# Fitting a minibinder to an RNA polymerase sigma factor

This largely helical site on an RNA polymerase sigma factor mixes aromatic rings and other nonpolar groups with arginines and amides. A binder must cover the oily patches without stranding polar groups away from water or a bonding partner. All structures and binding effects described here come from computation, not from experiment.

Target sequence: MAADDKIKEDFELTERLRDPDQSRAAFTEVIARYSRPLYWQIRRMVQRHEDADDLLQNTFMKAWSSLDAFRGDARLGTWLYKIAINESLTFLEKERKRLNLSIDDQERNLIEAIEADPFTDGDEIKRKLRAAIASLPEKQRIVFNMRYYDEMKYEEMSRVLGTSVGALKASYHLAIKKIEHFFEETD

Starting minibinder, 66 residues: SSEKSFEEKLIEELFESDKYKEGLDILLDAFDGLRKDGNADVRELLRKGRQIAEEAFEEARKKIAQ

In silico complex, binder last:
Amino acid sequence: MAADDKIKEDFELTERLRDPDQSRAAFTEVIARYSRPLYWQIRRMVQRHEDADDLLQNTFMKAWSSLDAFRGDARLGTWLYKIAINESLTFLEKERKRLNLSIDDQERNLIEAIEADPFTDGDEIKRKLRAAIASLPEKQRIVFNMRYYDEMKYEEMSRVLGTSVGALKASYHLAIKKIEHFFEETD
Amino acid sequence: SSEKSFEEKLIEELFESDKYKEGLDILLDAFDGLRKDGNADVRELLRKGRQIAEEAFEEARKKIAQ
């Protein structure tokens, strides 16, 4: 779907979401439209499909429950991505506390799970890339995924994350350098 | 490569599954009930909806693995 058509459809969905007679049907369309991109954004942050699916469901339930608070000052996708990222970060923090893990321990566990997971792409290069991304600090990982996989413009990323465009560009540059270093060390 | 991975195929099958969509509808219906009256029985419906979605995933996984 072309970006301009997606923007128009999001505006029309937002208007229907505000109409009590149309809101449930409109939200079903939101789910259909956003499940895949939100799932993959979450999935790249957590070890297991089951956790990613739970977080996706929580994202939609929180969006639905917060519908009255959504004022349309951001695009629908921006709002949903913000919720999904917050859910992912909260989950990771709770997981560390529950399992008495440092941030480094959790990142190591994610890398090991990627390398062993039968649901991960069997292509060695793709596995290495996922492992390299998992080695990034959580905020850099999110920035990398949004820019590299979602091809999101920095201005939109700034609205989602609340971080300046300059800081996002620096973060992405550092992420790239770390990933390149990761591949050089394994050659 | 241009070919979708096993996981990509699985997730596409899942999100197209009628059973997965049913699970999500149950979750939204349960949450509507919670929003409007705060009924404790709604928690069981939330659990049911999540369980149905999990079952849909396992069915999709078996289908793609064949």

Each variant makes one swap in the current lead, initially the starting design, and is compared with it. Swaps always name binder residues.

## p.Glu16Ala

Problem: Should I expect p.Glu16Ala to leave binding intact, or change it?

Solution: Change it, for the worse, by prediction. Glu16, in binder helix 1, forms a salt bridge with target Arg36. Alanine cannot pair with that charge, which may explain why the variant has no reliable modelled pose.

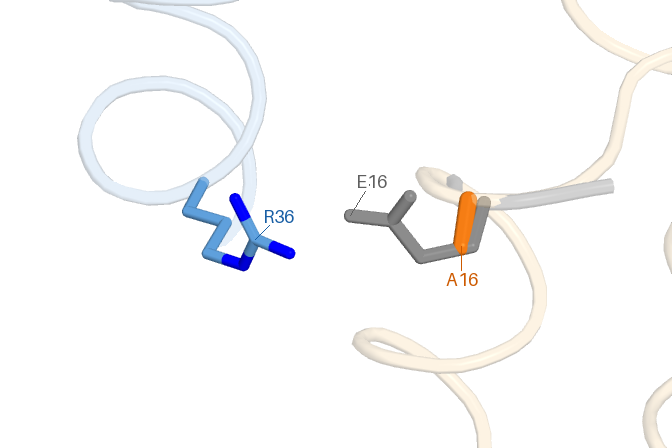
The p.Glu16Ala swap beside target Arg36, with the old side chain gray, the new one orange and the target blue. Throughout, dashed lines are the polar contacts of just the one model drawn; the discussion ignores those that don't recur across predictions.

## p.Glu12Gln

Problem: Is the p.Glu12Gln variant a weaker or stronger partner for the target?

Solution: Weaker, the prediction suggests. Binder Glu12, in helix 1, only grazes target Arg36, yet its neutral counterpart leaves the binder's placement uncertain. Negative charge may matter here even without close contact.

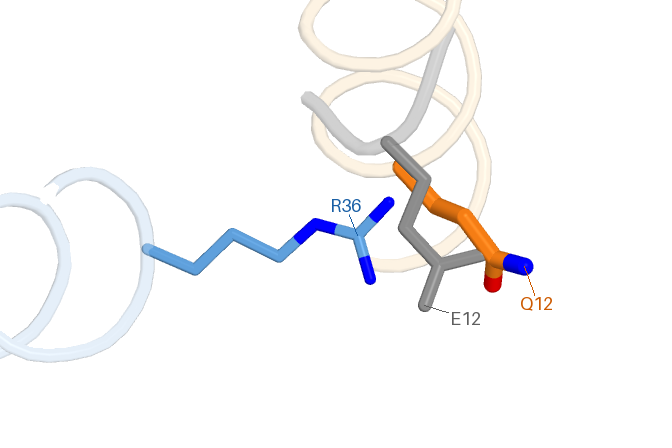
The p.Glu12Gln swap near target Arg36.

## p.Phe31Asp

Problem: Would the p.Phe31Asp variant bind more weakly than the current lead, or more strongly?

Solution: More strongly, as predicted. Phe31, in binder helix 2, rests against target Ser65, whereas aspartate just brushes target Met61, Trp64 and Ser65. A small polar group may suit this spot better than a bulky ring, though the contacts alone do not explain the gain. This variant becomes the current lead.

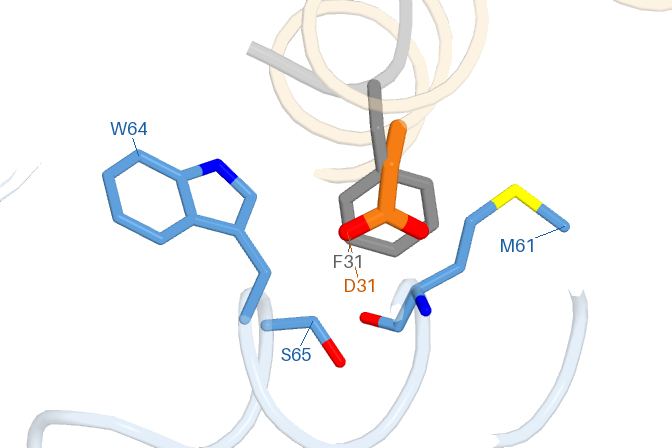
The p.Phe31Asp swap with target Met61, Trp64 and Ser65.

## p.Leu24Ser

Problem: Should I expect p.Leu24Ser to preserve binding, or change it?

Solution: Change it, with far worse predicted binding. Leu24, in binder helix 2, lies against target Ile31 and Gln57. With serine, no dependable pose emerges, probably because a small hydroxyl-bearing side chain cannot replace leucine's nonpolar bulk.

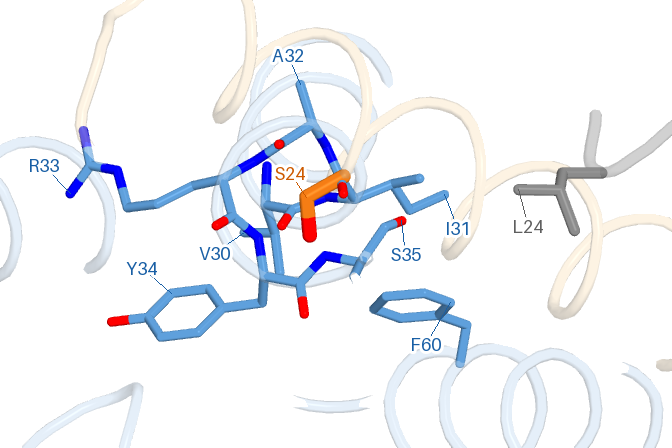
The p.Leu24Ser swap, overlaid on the earlier pose, with nearby target residues including Ile31, Ser35 and Phe60.

## p.Arg50His

Problem: Is the p.Arg50His variant a weaker or stronger partner?

Solution: Much weaker, it appears from the modelling. Arg50 reaches from binder helix 3 to hydrogen-bond with target Gln57 and Asn58. The variant cannot be placed confidently; histidine is plausibly too short to reach both amides.

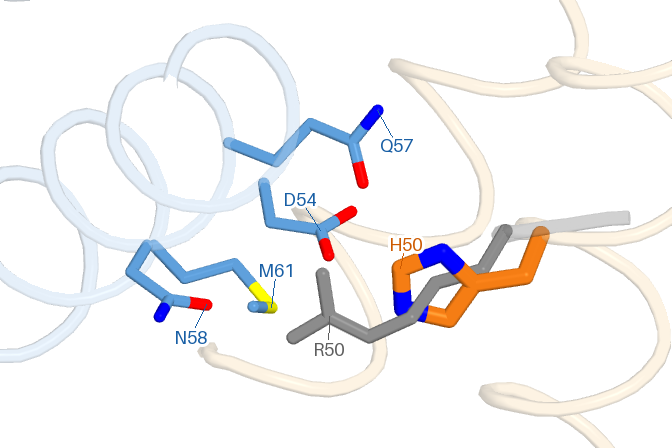
The p.Arg50His swap, overlaid on the earlier pose, with target Asp54, Gln57, Asn58 and Met61.

## p.Glu8Gln

Problem: Would the p.Glu8Gln variant bind less tightly than the current lead, or more?

Solution: Far less tightly, by prediction. Glu8, in binder helix 1, leans on target Trp40, and glutamine leaves the complex without a trustworthy arrangement. The two side chains are similar in size, so charge may be responsible, but that packing contact does not show how.

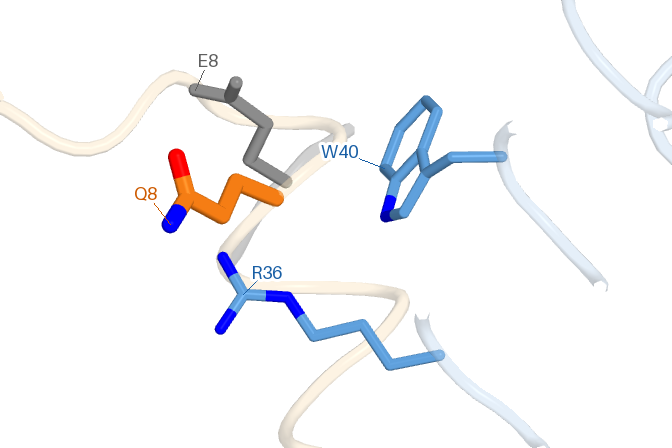
The p.Glu8Gln swap with target Arg36 and Trp40.

## p.Glu12Asp

Problem: Should I expect p.Glu12Asp to leave binding intact, or change it?

Solution: Change it, for the better, in the model. In the current lead, Glu12 lies against target Arg36. Aspartate keeps that contact and adds a salt bridge, suggesting that the shorter side chain positions the same charge more favorably. The swap is carried forward alongside p.Phe31Asp.

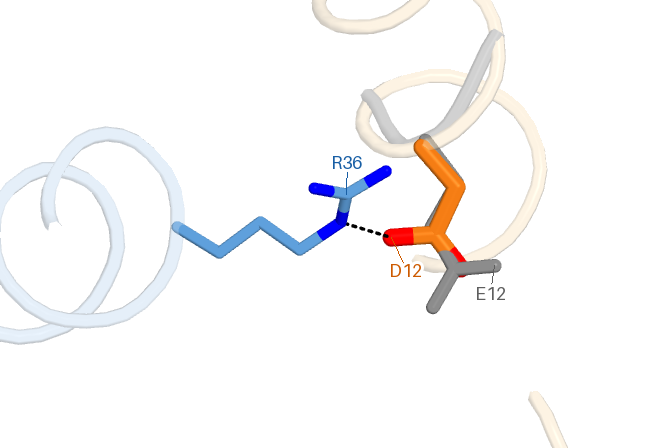
The p.Glu12Asp swap beside target Arg36.

## p.Phe57Trp

Problem: Does p.Phe57Trp make a weaker or stronger partner for the target?

Solution: A much weaker one is predicted. Phe57, in binder helix 3, sits against target His49, and so does tryptophan. The larger ring may fit awkwardly, but the unchanged contact leaves the loss unexplained.

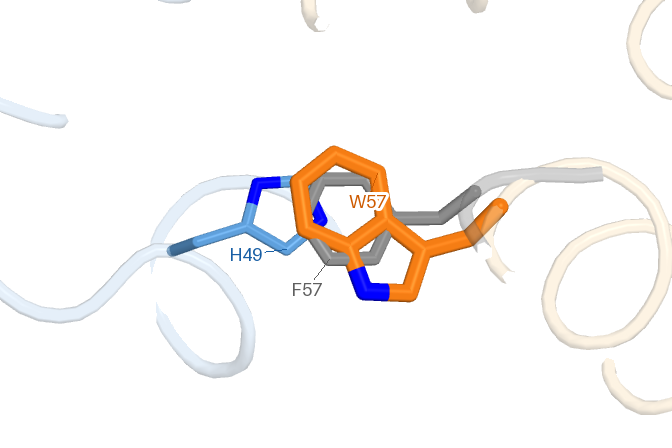
The p.Phe57Trp swap beside target His49.

## p.Ile11Met

Problem: Would the p.Ile11Met variant bind more weakly than the current lead, or more strongly?

Solution: More weakly, according to the modelling. Both side chains reach from binder helix 1 to target Tyr39 and Trp40. Binder Glu7 gains a hydrogen bond to target Tyr39 and escapes the like charge of target Asp117, but binder Tyr20 stops packing against target Asp53. Compact, branched isoleucine may fit the rings better than flexible methionine.

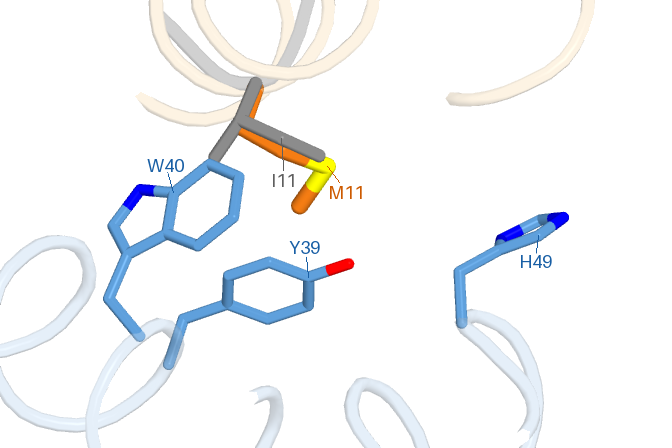
The p.Ile11Met swap with target Tyr39, Trp40 and His49.

## p.Phe57Ser

Problem: Should I expect p.Phe57Ser to preserve binding, or alter it?

Solution: Alter it, with worse binding predicted. Serine trades packing against target His49 for a hydrogen bond to it, while binder Glu7 gains a hydrogen bond to target Tyr39 and packing against target Arg43. These apparently cannot replace the ring. Taken with the tryptophan result, this suggests a preference for phenylalanine's size and shape.

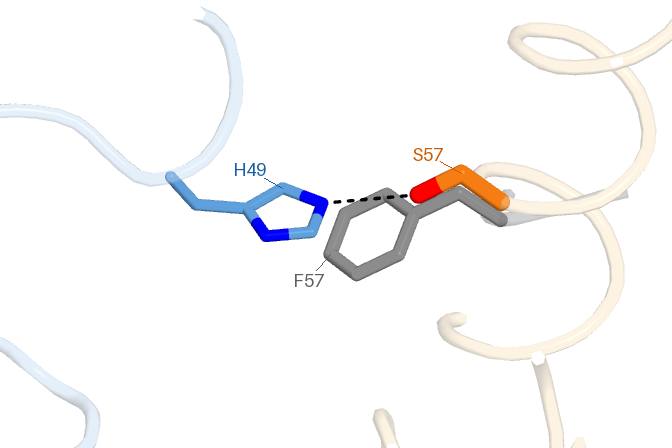
The p.Phe57Ser swap beside target His49.

## p.Leu10Val

Problem: Is the p.Leu10Val variant a weaker or stronger partner?

Solution: Stronger, the prediction suggests. Leu10, in binder helix 1, touches target Phe119 in the starting design but has no consistent target contact in the current lead. Valine has none either, so the contacts offer no explanation. The swap joins the current lead.

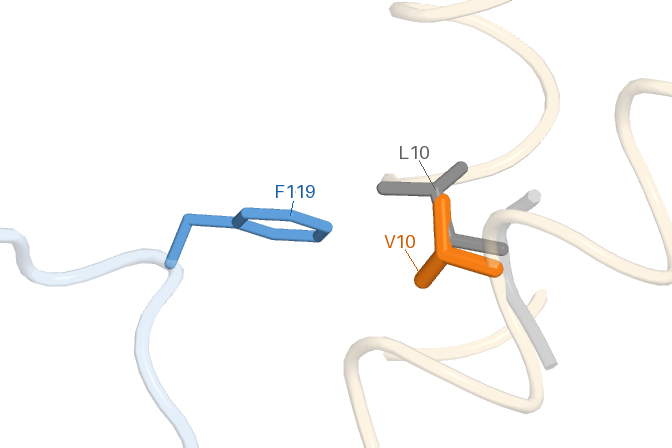
The p.Leu10Val swap with target Phe119.

## p.Arg35Lys

Problem: Would the p.Arg35Lys variant bind less tightly than the current lead, or more?

Solution: Probably neither; predicted binding is roughly equal. Both long, positive side chains extend from binder helix 2 to target Ser65, which may make them interchangeable, although binder Leu28 loses contact with target Met61. The current lead keeps arginine.

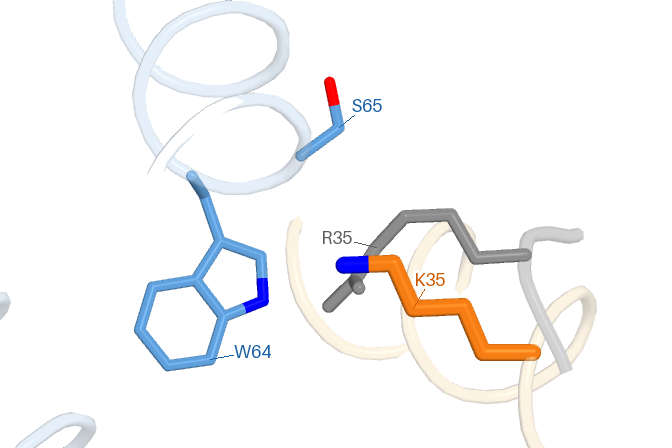
The p.Arg35Lys swap with target Trp64 and Ser65.

## p.Ile11Trp

Problem: Should I expect p.Ile11Trp to leave binding intact, or change it?

Solution: Change it, greatly for the worse, by prediction. Tryptophan still meets target Tyr39 and Trp40, hydrogen-bonds to the former, and also reaches target His49 and Asp53. However, binder Asp12 loses a backbone hydrogen bond with target Arg36, and binder Tyr20 and Leu28 lose their packing against target Asp53 and Met61, respectively. As with methionine, a longer side chain may unsettle the wider interface.

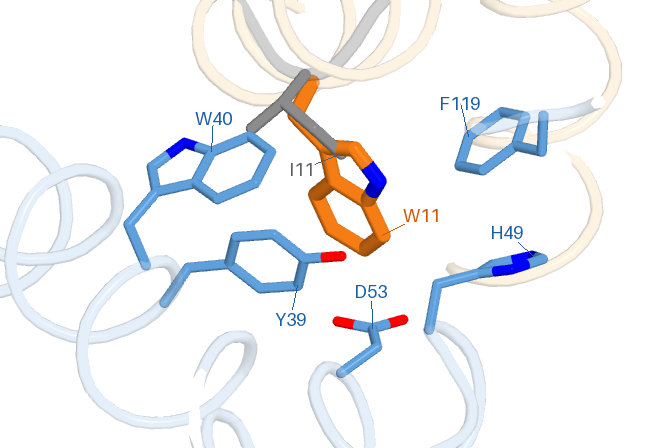
The p.Ile11Trp swap with target Tyr39, Trp40, His49, Asp53 and Phe119.

## p.Asp29Glu

Problem: Does p.Asp29Glu make a weaker or stronger partner?

Solution: Apparently neither, as modelled. Asp29, in binder helix 2, forms a salt bridge with target Arg24, while glutamate finds no lasting partner. That arginine also loses a backbone hydrogen bond with binder Asp25 and a salt bridge with binder Asp32, so these links may contribute little overall. The current lead keeps aspartate.

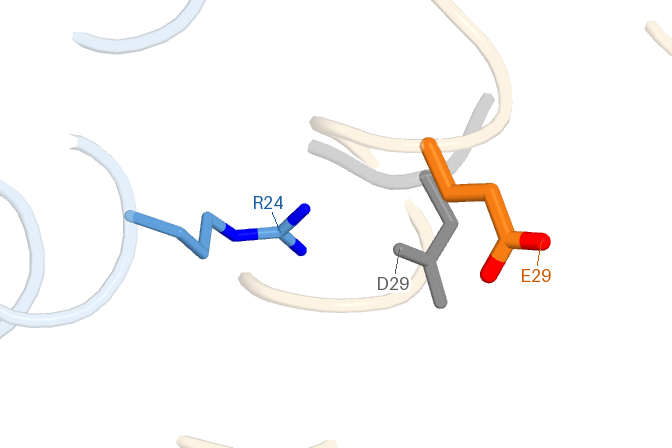
The p.Asp29Glu swap near target Arg24.

## p.Phe15Thr

Problem: Would the p.Phe15Thr variant bind more weakly than the current lead, or more strongly?

Solution: Far more weakly, the model predicts. Phe15, in binder helix 1, nestles among target Ser35, Arg36, Tyr39 and Leu56. Threonine retains only Arg36, adding a hydrogen bond to it. Binder Leu28 and Arg35 lose packing against target Met61 and Ser65, respectively, and binder Asp32 loses its salt bridge to target Arg24. The ring probably seats the binder in a way threonine cannot.

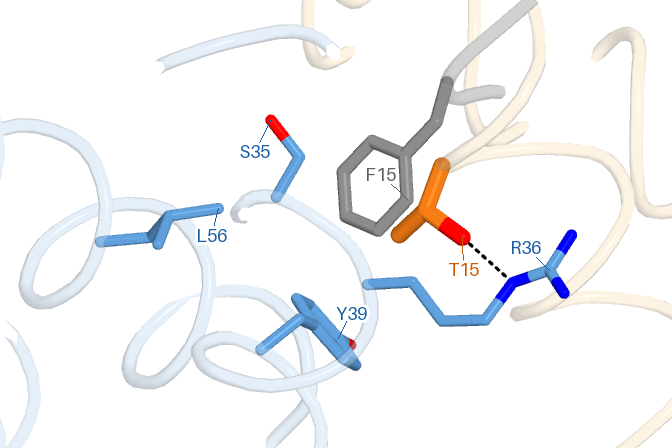
The p.Phe15Thr swap with target Ser35, Arg36, Tyr39 and Leu56.

## What this target wants from a binder

The best design overall is p.Leu10Val + p.Glu12Asp + p.Phe31Asp. It has a confidently modelled interface and is predicted to bind far better than the start.

Final sequence: SSEKSFEEKVIDELFESDKYKEGLDILLDADDGLRKDGNADVRELLRKGRQIAEEAFEEARKKIAQ

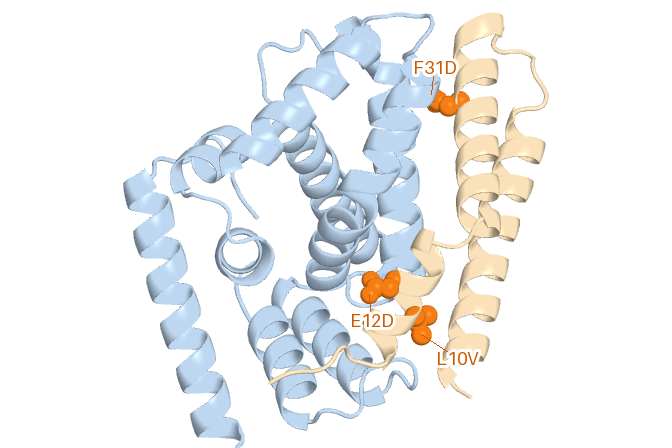
The final complex, with the target pale blue, the binder pale orange and the side chains of p.Leu10Val + p.Glu12Asp + p.Phe31Asp as orange spheres.

The predictions favor closely fitted nonpolar side chains on the binder: Ile11 against target Tyr39 and Trp40, Phe15 against target Tyr39 and Leu56, Leu24 against target Ile31, and Phe57 against target His49. Among polar binder residues, they favor Asp12 and Glu16 paired with target Arg36, Glu8 beside target Trp40, and Arg50 bonded to target Gln57 and Asn58. They also prefer the smaller Val10 and Asp31, for less evident reasons, and tolerate the charge-preserving swaps at binder positions 29 and 35.

They argue against neutralizing the acids at binder positions 8, 12 and 16, shortening Arg50, or putting longer or bulkier side chains at 11 or 57. They also disfavor small polar residues at 15, 24 or 57, even where a new hydrogen bond forms.